The target was a DUF2380 domain-containing protein from Acidobacteriota.

Target sequence: MRRASVWLVMVCALSGCASDPVPFTDAKAQTLEFIGWEQEIRLTPQQEAVKRAALEALPAACCGDNSAYTCCCPCNLSRSIWGLSQYLVAKQNYSASQVKDKVSEWVAFVNPKGFSGDSCYRGGCPRPFSENGCGGMNPNQVSF

Starting binder sequence: PSPEVRELRRRFRAQIAEVRREYGGNEAEYEHHARDLRQKFVLEHQALGVSAEEFKAFQRFLRAQ

Backbone model:
């Protein structure tokens, strides 16, 4: 009975905490998955407070005078951020700081060049992610 | 603001007040419905072909309600 506990602890330390419940591997597929989570996962008021605390600490990628919690337009980037946050809070019990860090990783994965802080105000909501846009406004048709 | 934008603002005030009355006791439900309503009005506002500055002002209006 004692031998399993030691190995589990040692494997976690050796792997550098590689047990990531949402590893980012496919921006297209995962954007669609996260948009689905936004629509499917319902939060309690306590869980909503964790999501809000995390996302209010981040600027919105396409409109930096807004937080990631509110969004300046109904864009697919924001929907994916909300869905990812809802999953992390409700299904993985992440803290606000953990959600904030994971969402920051997601934004960087989707657009490694980095988003401008004003593209929403210059037609960025319908533009592809690859053109420093927010991936479109139709949740059924994400623009990469 | 234009007459069209003033009408959007009046409609939003009425509809967000209804959302608050129905869901205001549950922050998660309120934010879910309020977000959907704000997104609907953003699309209606953009259909009017307004400037970037007018769009920013409308965004501030929506969040202040």
């Amino acid at each position: 009975m004692r031998r399993a506990s030691v190995w589990l602890v040692m494997v976690c330390a050796l792997s550098g905490c590689a047990s990531d419940p949402v590893p980012f591997t496919d921006a297209k597929a995962q954007t669609l998955e996260f948009i689905g989570w936004e629509q499917e996962i319902r939060l309690t008021p306590q869980q909503e407070a964790v999501k809000r605390a995390a996302l209010e600490a981040l600027p919105a990628a396409c409109c930096g005078d807004n937080s990631a919690y509110t969004c300046c337009c109904p864009c697919n980037l924001s929907r994916s951020i909300w869905g990812l946050s809802q999953y992390l809070v409700a299904k993985q019990n992440y803290s606000a700081s953990q959600v904030k860090d994971k969402v920051s990783e997601w934004v960087a994965f989707v657009n490694p060049k980095g988003f401008s802080g004003d593209s929403c105000y210059r037609g960025g909501c319908p533009r592809p992610f690859s053109e420093n846009g927010c991936g479109g406004m139709n949740p059924n048709q994400v623009s990469f | 603001p234009s007459p069209e934008v003033r009408e959007l603002r009046r409609r939003f005030r009425a509809q967000i007040a209804e959302v608050r009355r129905e869901y205001g006791g549950n922050e998660a439900e309120y934010e879910h419905h309020a977000r959907d309503l704000r997104q609907k009005f953003v699309l209606e506002h953009q259909a009017l072909g307004v400037s970037a500055e007018e769009f920013k002002a409308f965004q501030r209006f929506l969040r202040a309600q």

Every structure and every effect on binding described here came from computation, not experiment.

Round 1 evaluated the binder mutations H32→K and R63→Y, which together were predicted to hurt binding severely. In the parent (the best design so far, here the starting one), H32 on helix 2 grazed target E38 and R42, and R63 on helix 3 hydrogen-bonded to target N66. The variant could not be placed reliably on the target, so its contacts were unknown and neither mutation could be blamed alone.

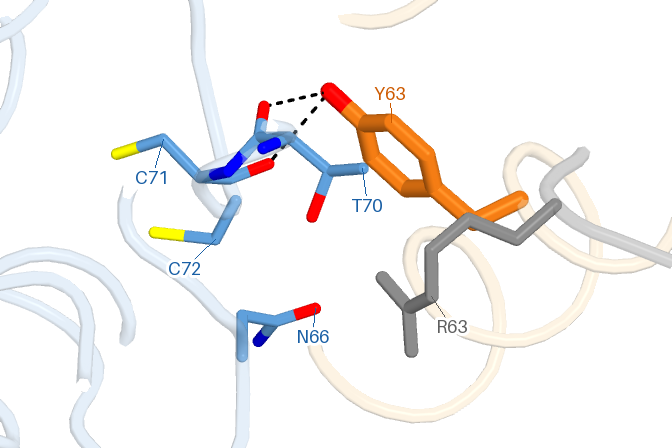
R63→Y near target N66, T70, C71 and C72, with the old side chain in gray, the new one in orange and target residues in blue. Only one of the repeated predictions is pictured each time, with dashes for its possible hydrogen bonds; a bond that most other predictions lack is treated as absent in the text.

In round 2, V19→I was predicted to leave binding essentially unchanged. Neither side chain at this helix 1 position made lasting contact with the target, so the extra carbon had little to act on. The parent stayed.

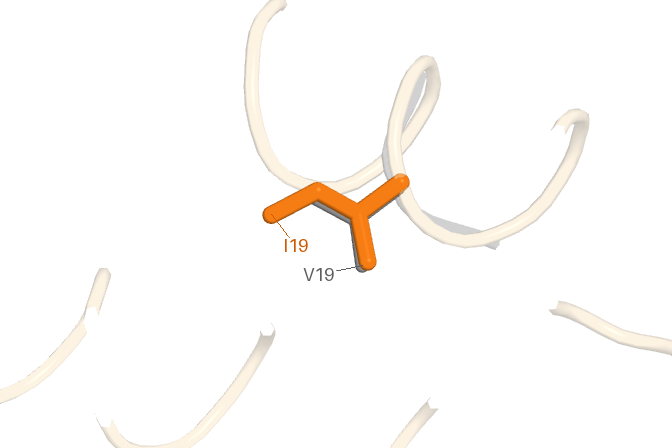
V19→I, with no target residue near enough to draw.

Round 3 tried E27→T: a better binder, by prediction, and the new parent. E27 on helix 2 had formed a salt bridge with target R52, whereas threonine only brushed target P45 and E48. Removing a negative charge near E48 may have outweighed the lost bridge, but the contacts alone did not explain the gain.

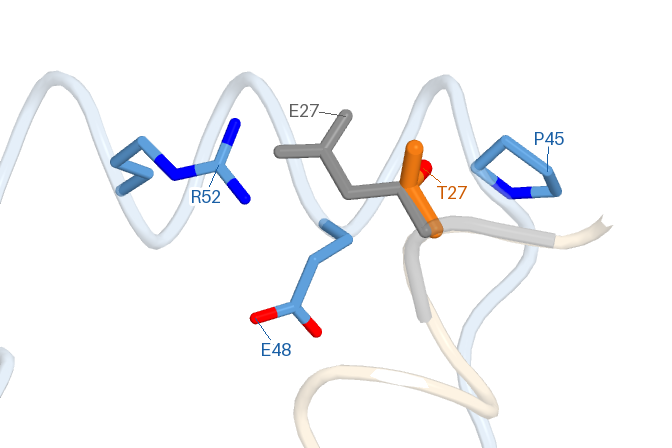
E27→T beside target P45, E48 and R52.

With K56→Q in round 4, the modelled complex held about as well as before. Lysine and glutamine both lay against target Y121 from helix 3, suggesting that this packing did not need a charge. The mutation was not kept.

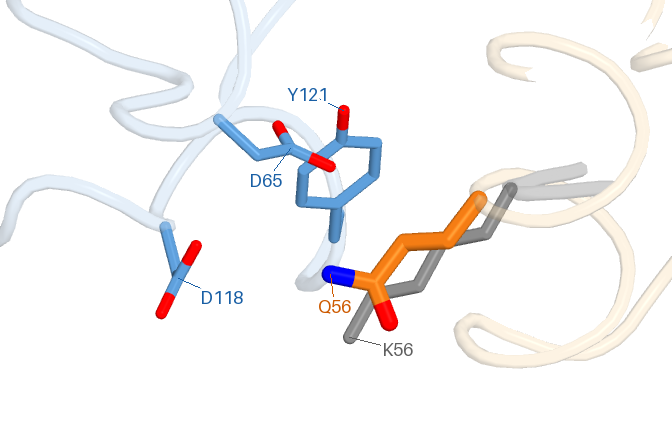
K56→Q with target D65, D118 and Y121.

In round 5, E31→G and Q46→R, both on helix 2, left the binder predicted to be on par with the parent. Glycine gave up the glutamate's packing on target E48 and Y69 and its salt bridge to target R52, barely reaching target Y69 and W82. At position 46, a faint contact with target M137 gave way to a hydrogen bond with the backbone of target C120. Binder H32 also gained hydrogen bonds to target E38 and Q86 and packing on W82. Gains and losses may have cancelled, and the parent stayed.

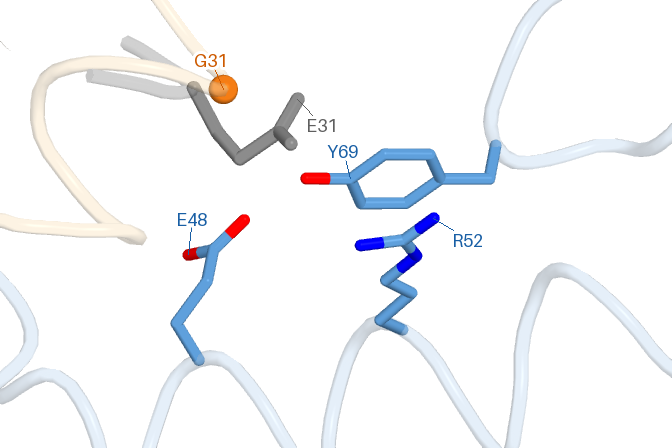
E31→G near target E48, R52 and Y69.

In round 6, the A28→I variant's predicted affinity sank far below the parent's. The small alanine on helix 2 had nestled against target L43, T44 and E48, and the variant yielded no trustworthy bound structure. A bulky, branched side chain probably did not suit so close an approach. It was discarded.

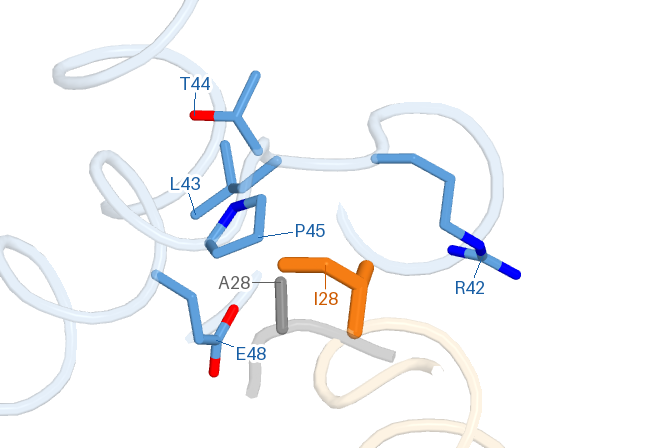
A28→I among target R42, L43, T44, P45 and E48.

Round 7 evaluated K56→R, which helped predicted binding and was carried forward. Arginine kept the packing on target Y121 and added a salt bridge to target D65. Since neither lysine nor glutamine had made that bridge, the longer reach and broad charged tip of arginine were the likely advantage.

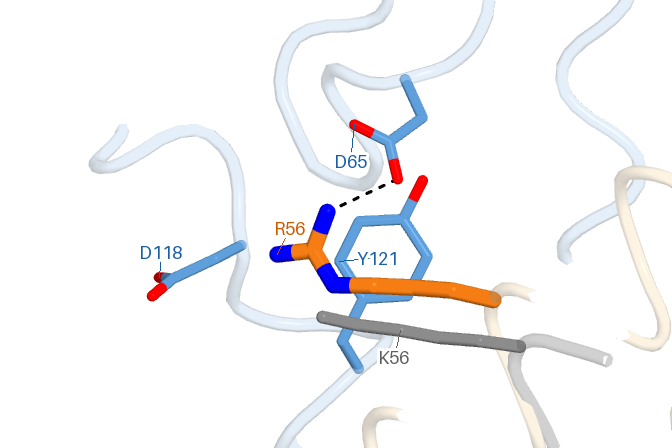
K56→R with target D65, D118 and Y121.

In round 8, Q59→M was predicted to weaken binding and was dropped. The glutamine on helix 3 had packed on target C72 and hydrogen-bonded to target N66. Methionine kept the packing but had no amide to make the bond. That loss probably mattered more than a new hydrogen bond from binder R35 to the backbone of target Y69.

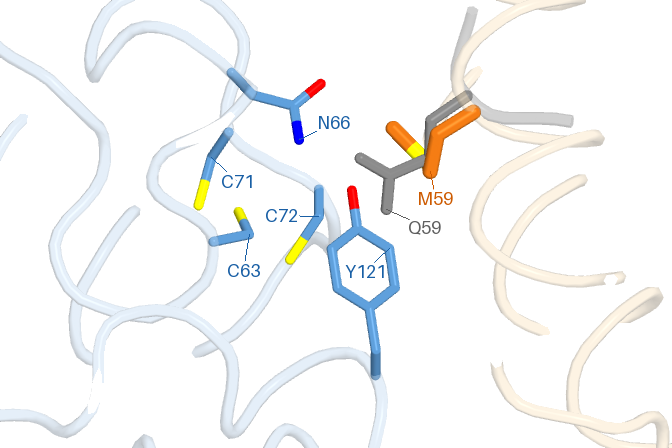
Q59→M near target C63, N66, C71, C72 and Y121.

Round 9 paired Q59→W with R63→T: a far worse binder in the model, and not kept. Tryptophan still lay on target C72, but the short threonine made no lasting contact, and both positions lost their hydrogen bonds to target N66. Binder E31 also came off target E48, and binder L43 off target P74. This fitted the idea that N66 needed polar partners able to reach it, though the two mutations could not be weighed separately.

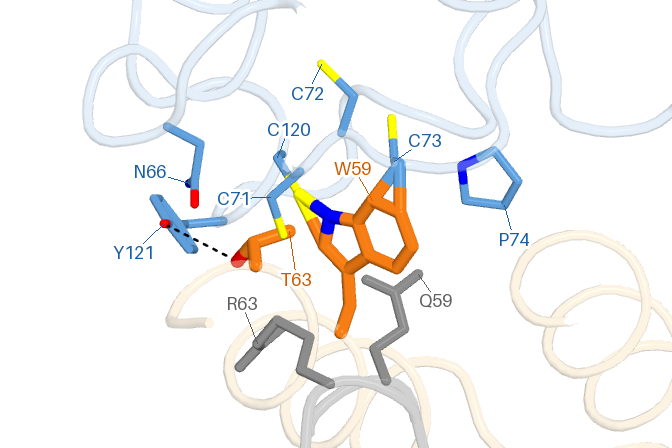
Q59→W and R63→T, with the old binder overlaid on the new pose, near target N66, C71, C72, C73, P74, C120 and Y121.

With R38→K and Q46→M in round 10, the modelled complex strengthened, and both helix 2 mutations entered the parent. Lysine packed on target C72 as arginine had. Glutamine had only skimmed target P74, C120, C125 and M137, whereas methionine packed on P74 and M137. Binder R63 also gained contact with target D65, while binder Q59 left C72. A flexible, nonpolar side chain on a nonpolar patch was a plausible source of the gain, but neither mutation was tested alone.

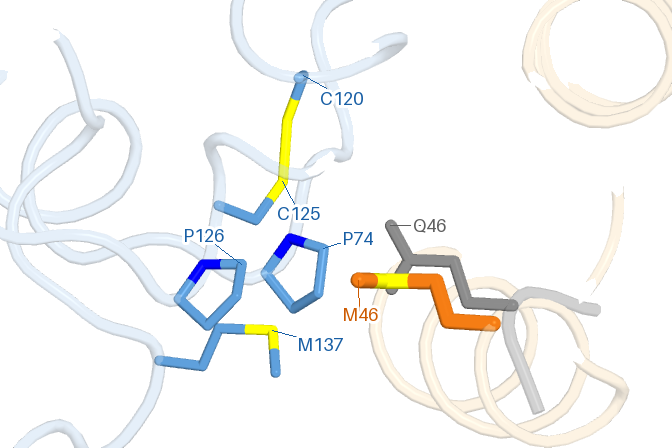
Q46→M near target P74, C120, C125, P126 and M137.

In round 11, E31→F and L43→V made the binder, by prediction, far inferior to the parent, which stayed. Phenylalanine touched target E48 but no longer Y69, and the shorter valine on helix 2 kept target P74 but lost M137. Binder A28 also lost its packing on target T44, and binder E29 its salt bridge to target R42. The ring may have unseated the start of helix 2, although the valine could have contributed too.

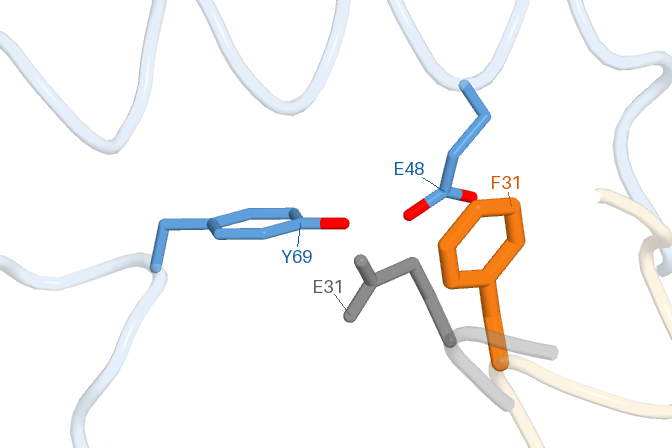
E31→F beside target E48 and Y69.

In round 12, the variant with T27→R and E31→R fell far below the parent in predicted affinity and was discarded. Binder T27 had lightly touched target P45 and E48, and binder E31 had packed on target E48 and Y69. No dependable pose emerged for the variant. Two long, positive side chains may have crowded this spot or repelled target R52.

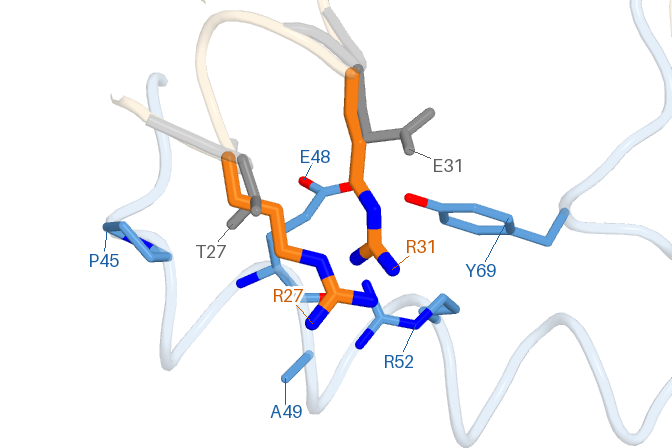
T27→R and E31→R, overlaid on the parent's pose, near target P45, E48, A49, R52 and Y69.

Round 13 evaluated E29→F with D36→P, which badly hurt predicted binding and were not kept. On helix 2, E29 had formed a salt bridge with target R42, while D36 sat near the like-charged target E38. The variant's placement was too uncertain to read contacts from. Phenylalanine cannot make a salt bridge and proline tends to break a helix, so either could have been responsible.

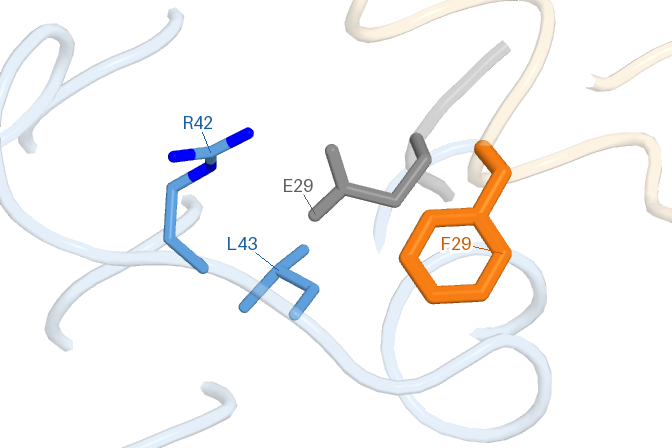
E29→F, overlaid on the parent's pose, near target R42 and L43.

In round 14, H32→R was predicted to weaken binding, and the parent stayed. Both residues packed on target R42, but arginine put a positive charge beside it. Binder K38 and Q39 also came away from target C72, despite new contacts elsewhere, including a salt bridge from binder E31 to target R52. Repulsion was the likely cause, and may also have affected the lysine tried here in round 1.

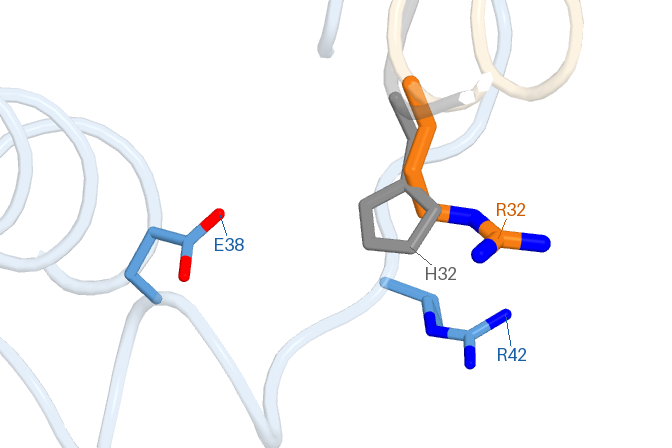
H32→R beside target E38 and R42.

Round 15 tried R6→Q with Q39→M: no real change in predicted binding, and no new parent. Position 6 on helix 1 stayed clear of the target. Q39 on helix 2 had packed on target C72, P74 and W82 and hydrogen-bonded to the backbone of target C73. Methionine lost that bond and the W82 contact but packed on C72, C73 and P74, which apparently compensated.

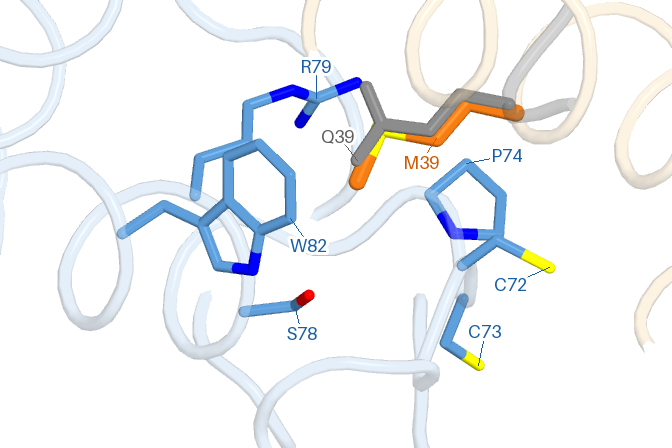
Q39→M among target C72, C73, P74, S78, R79 and W82.

With L43→M in round 16, the modelled complex was about as strong as before, and leucine was retained. Methionine packed on target P74 but not M137. That contact thus seemed dispensable, and its loss alone was unlikely to explain round 11.

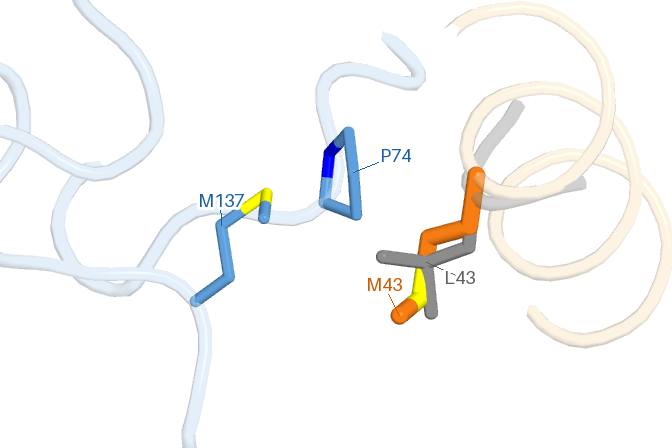
L43→M near target P74 and M137.

In round 17, N26→Y and V42→P left the binder predicted to be far inferior to the parent, and both were dropped. N26, in the loop before helix 2, had rested on target P45, and binder V42 on target P74. The variant had no convincing bound pose. Proline may have distorted helix 2, or tyrosine may have been too large for the loop position.

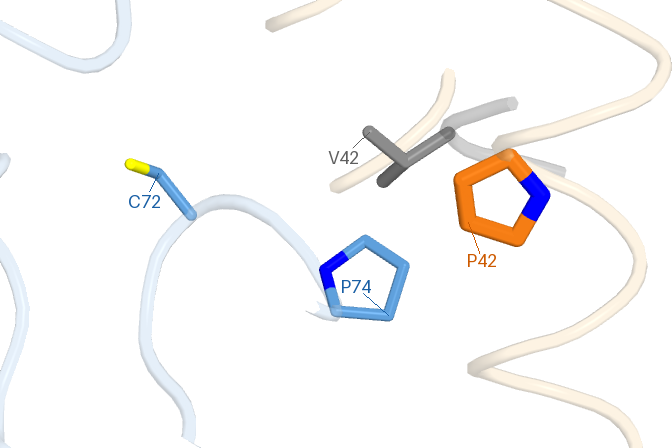
V42→P near target C72 and P74.

In round 18, the predicted affinity of the variant with Q15→E and Q39→H slipped below that of the parent, which stayed. Position 15 on helix 1 made no lasting target contact either way. Histidine kept target P74 and W82 but lost C72 and the hydrogen bond to the C73 backbone. Binder K38 also left C72, and binder V42 moved from P74 to C73. Methionine had managed without the bond, so the rigid ring's poorer fit near C72 was the likelier problem, though Q15→E could not be ruled out.

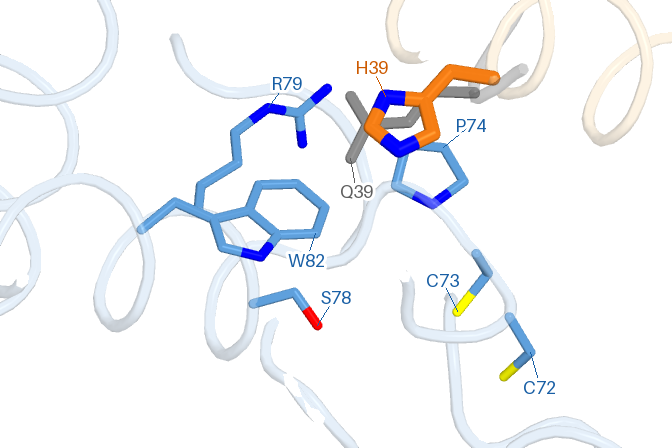
Q39→H among target C72, C73, P74, S78, R79 and W82.

Round 19 evaluated A28→I on the current parent, and it again hurt predicted binding severely and was discarded. This time a pose was obtained. Isoleucine touched target R42 as well as the alanine's partners L43, T44 and E48, and binder H32 gained target W82, but binder E31 lost target E48. The extra bulk probably displaced the helix, at a cost the added contacts did not repay.

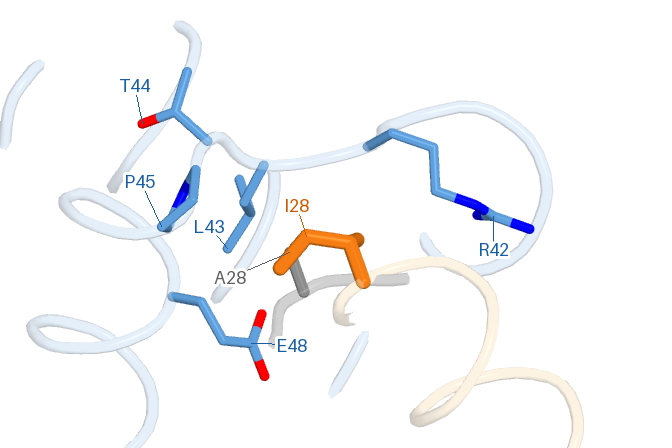
A28→I among target R42, L43, T44, P45 and E48.

The best design overall came from round 10 and carried E27→T, R38→K, Q46→M and K56→R. It was predicted to bind far better than the starting design, with a confidently modelled interface.

Final binder sequence: PSPEVRELRRRFRAQIAEVRREYGGNTAEYEHHARDLKQKFVLEHMALGVSAEEFRAFQRFLRAQ

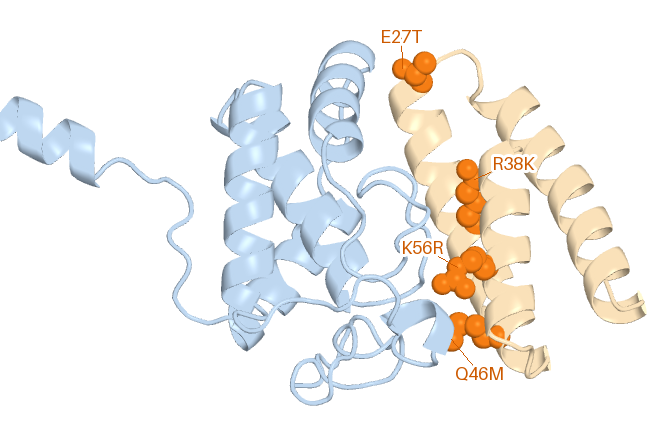
The final complex, with the target in pale blue, the binder in pale orange and side chains that differ from the start as orange spheres.

The predictions favored a binder that met this target through helices 2 and 3. At the start of helix 2, they preferred threonine to glutamate at position 27 and a small alanine at 28, against target L43, T44 and E48. The best design also kept binder E29 paired with target R42, and binder E31 on target E48 and Y69. Further along, the patch around target C72, P74 and M137 suited glutamine or methionine at binder position 39, and nonpolar side chains at 42, 43 and 46. On helix 3, binder F55 covered target C120 and Y121, arginine at 56 reached both Y121 and D65, and the long polar residues at 59 and 63 were best retained near target N66.

The clearest things to avoid, by prediction, were bulk at binder position 28, a positive charge at 32 and the loss of the amide at 59. Histidine at 39, large side chains at 31 and prolines within helix 2 also fared poorly, though only in paired mutations.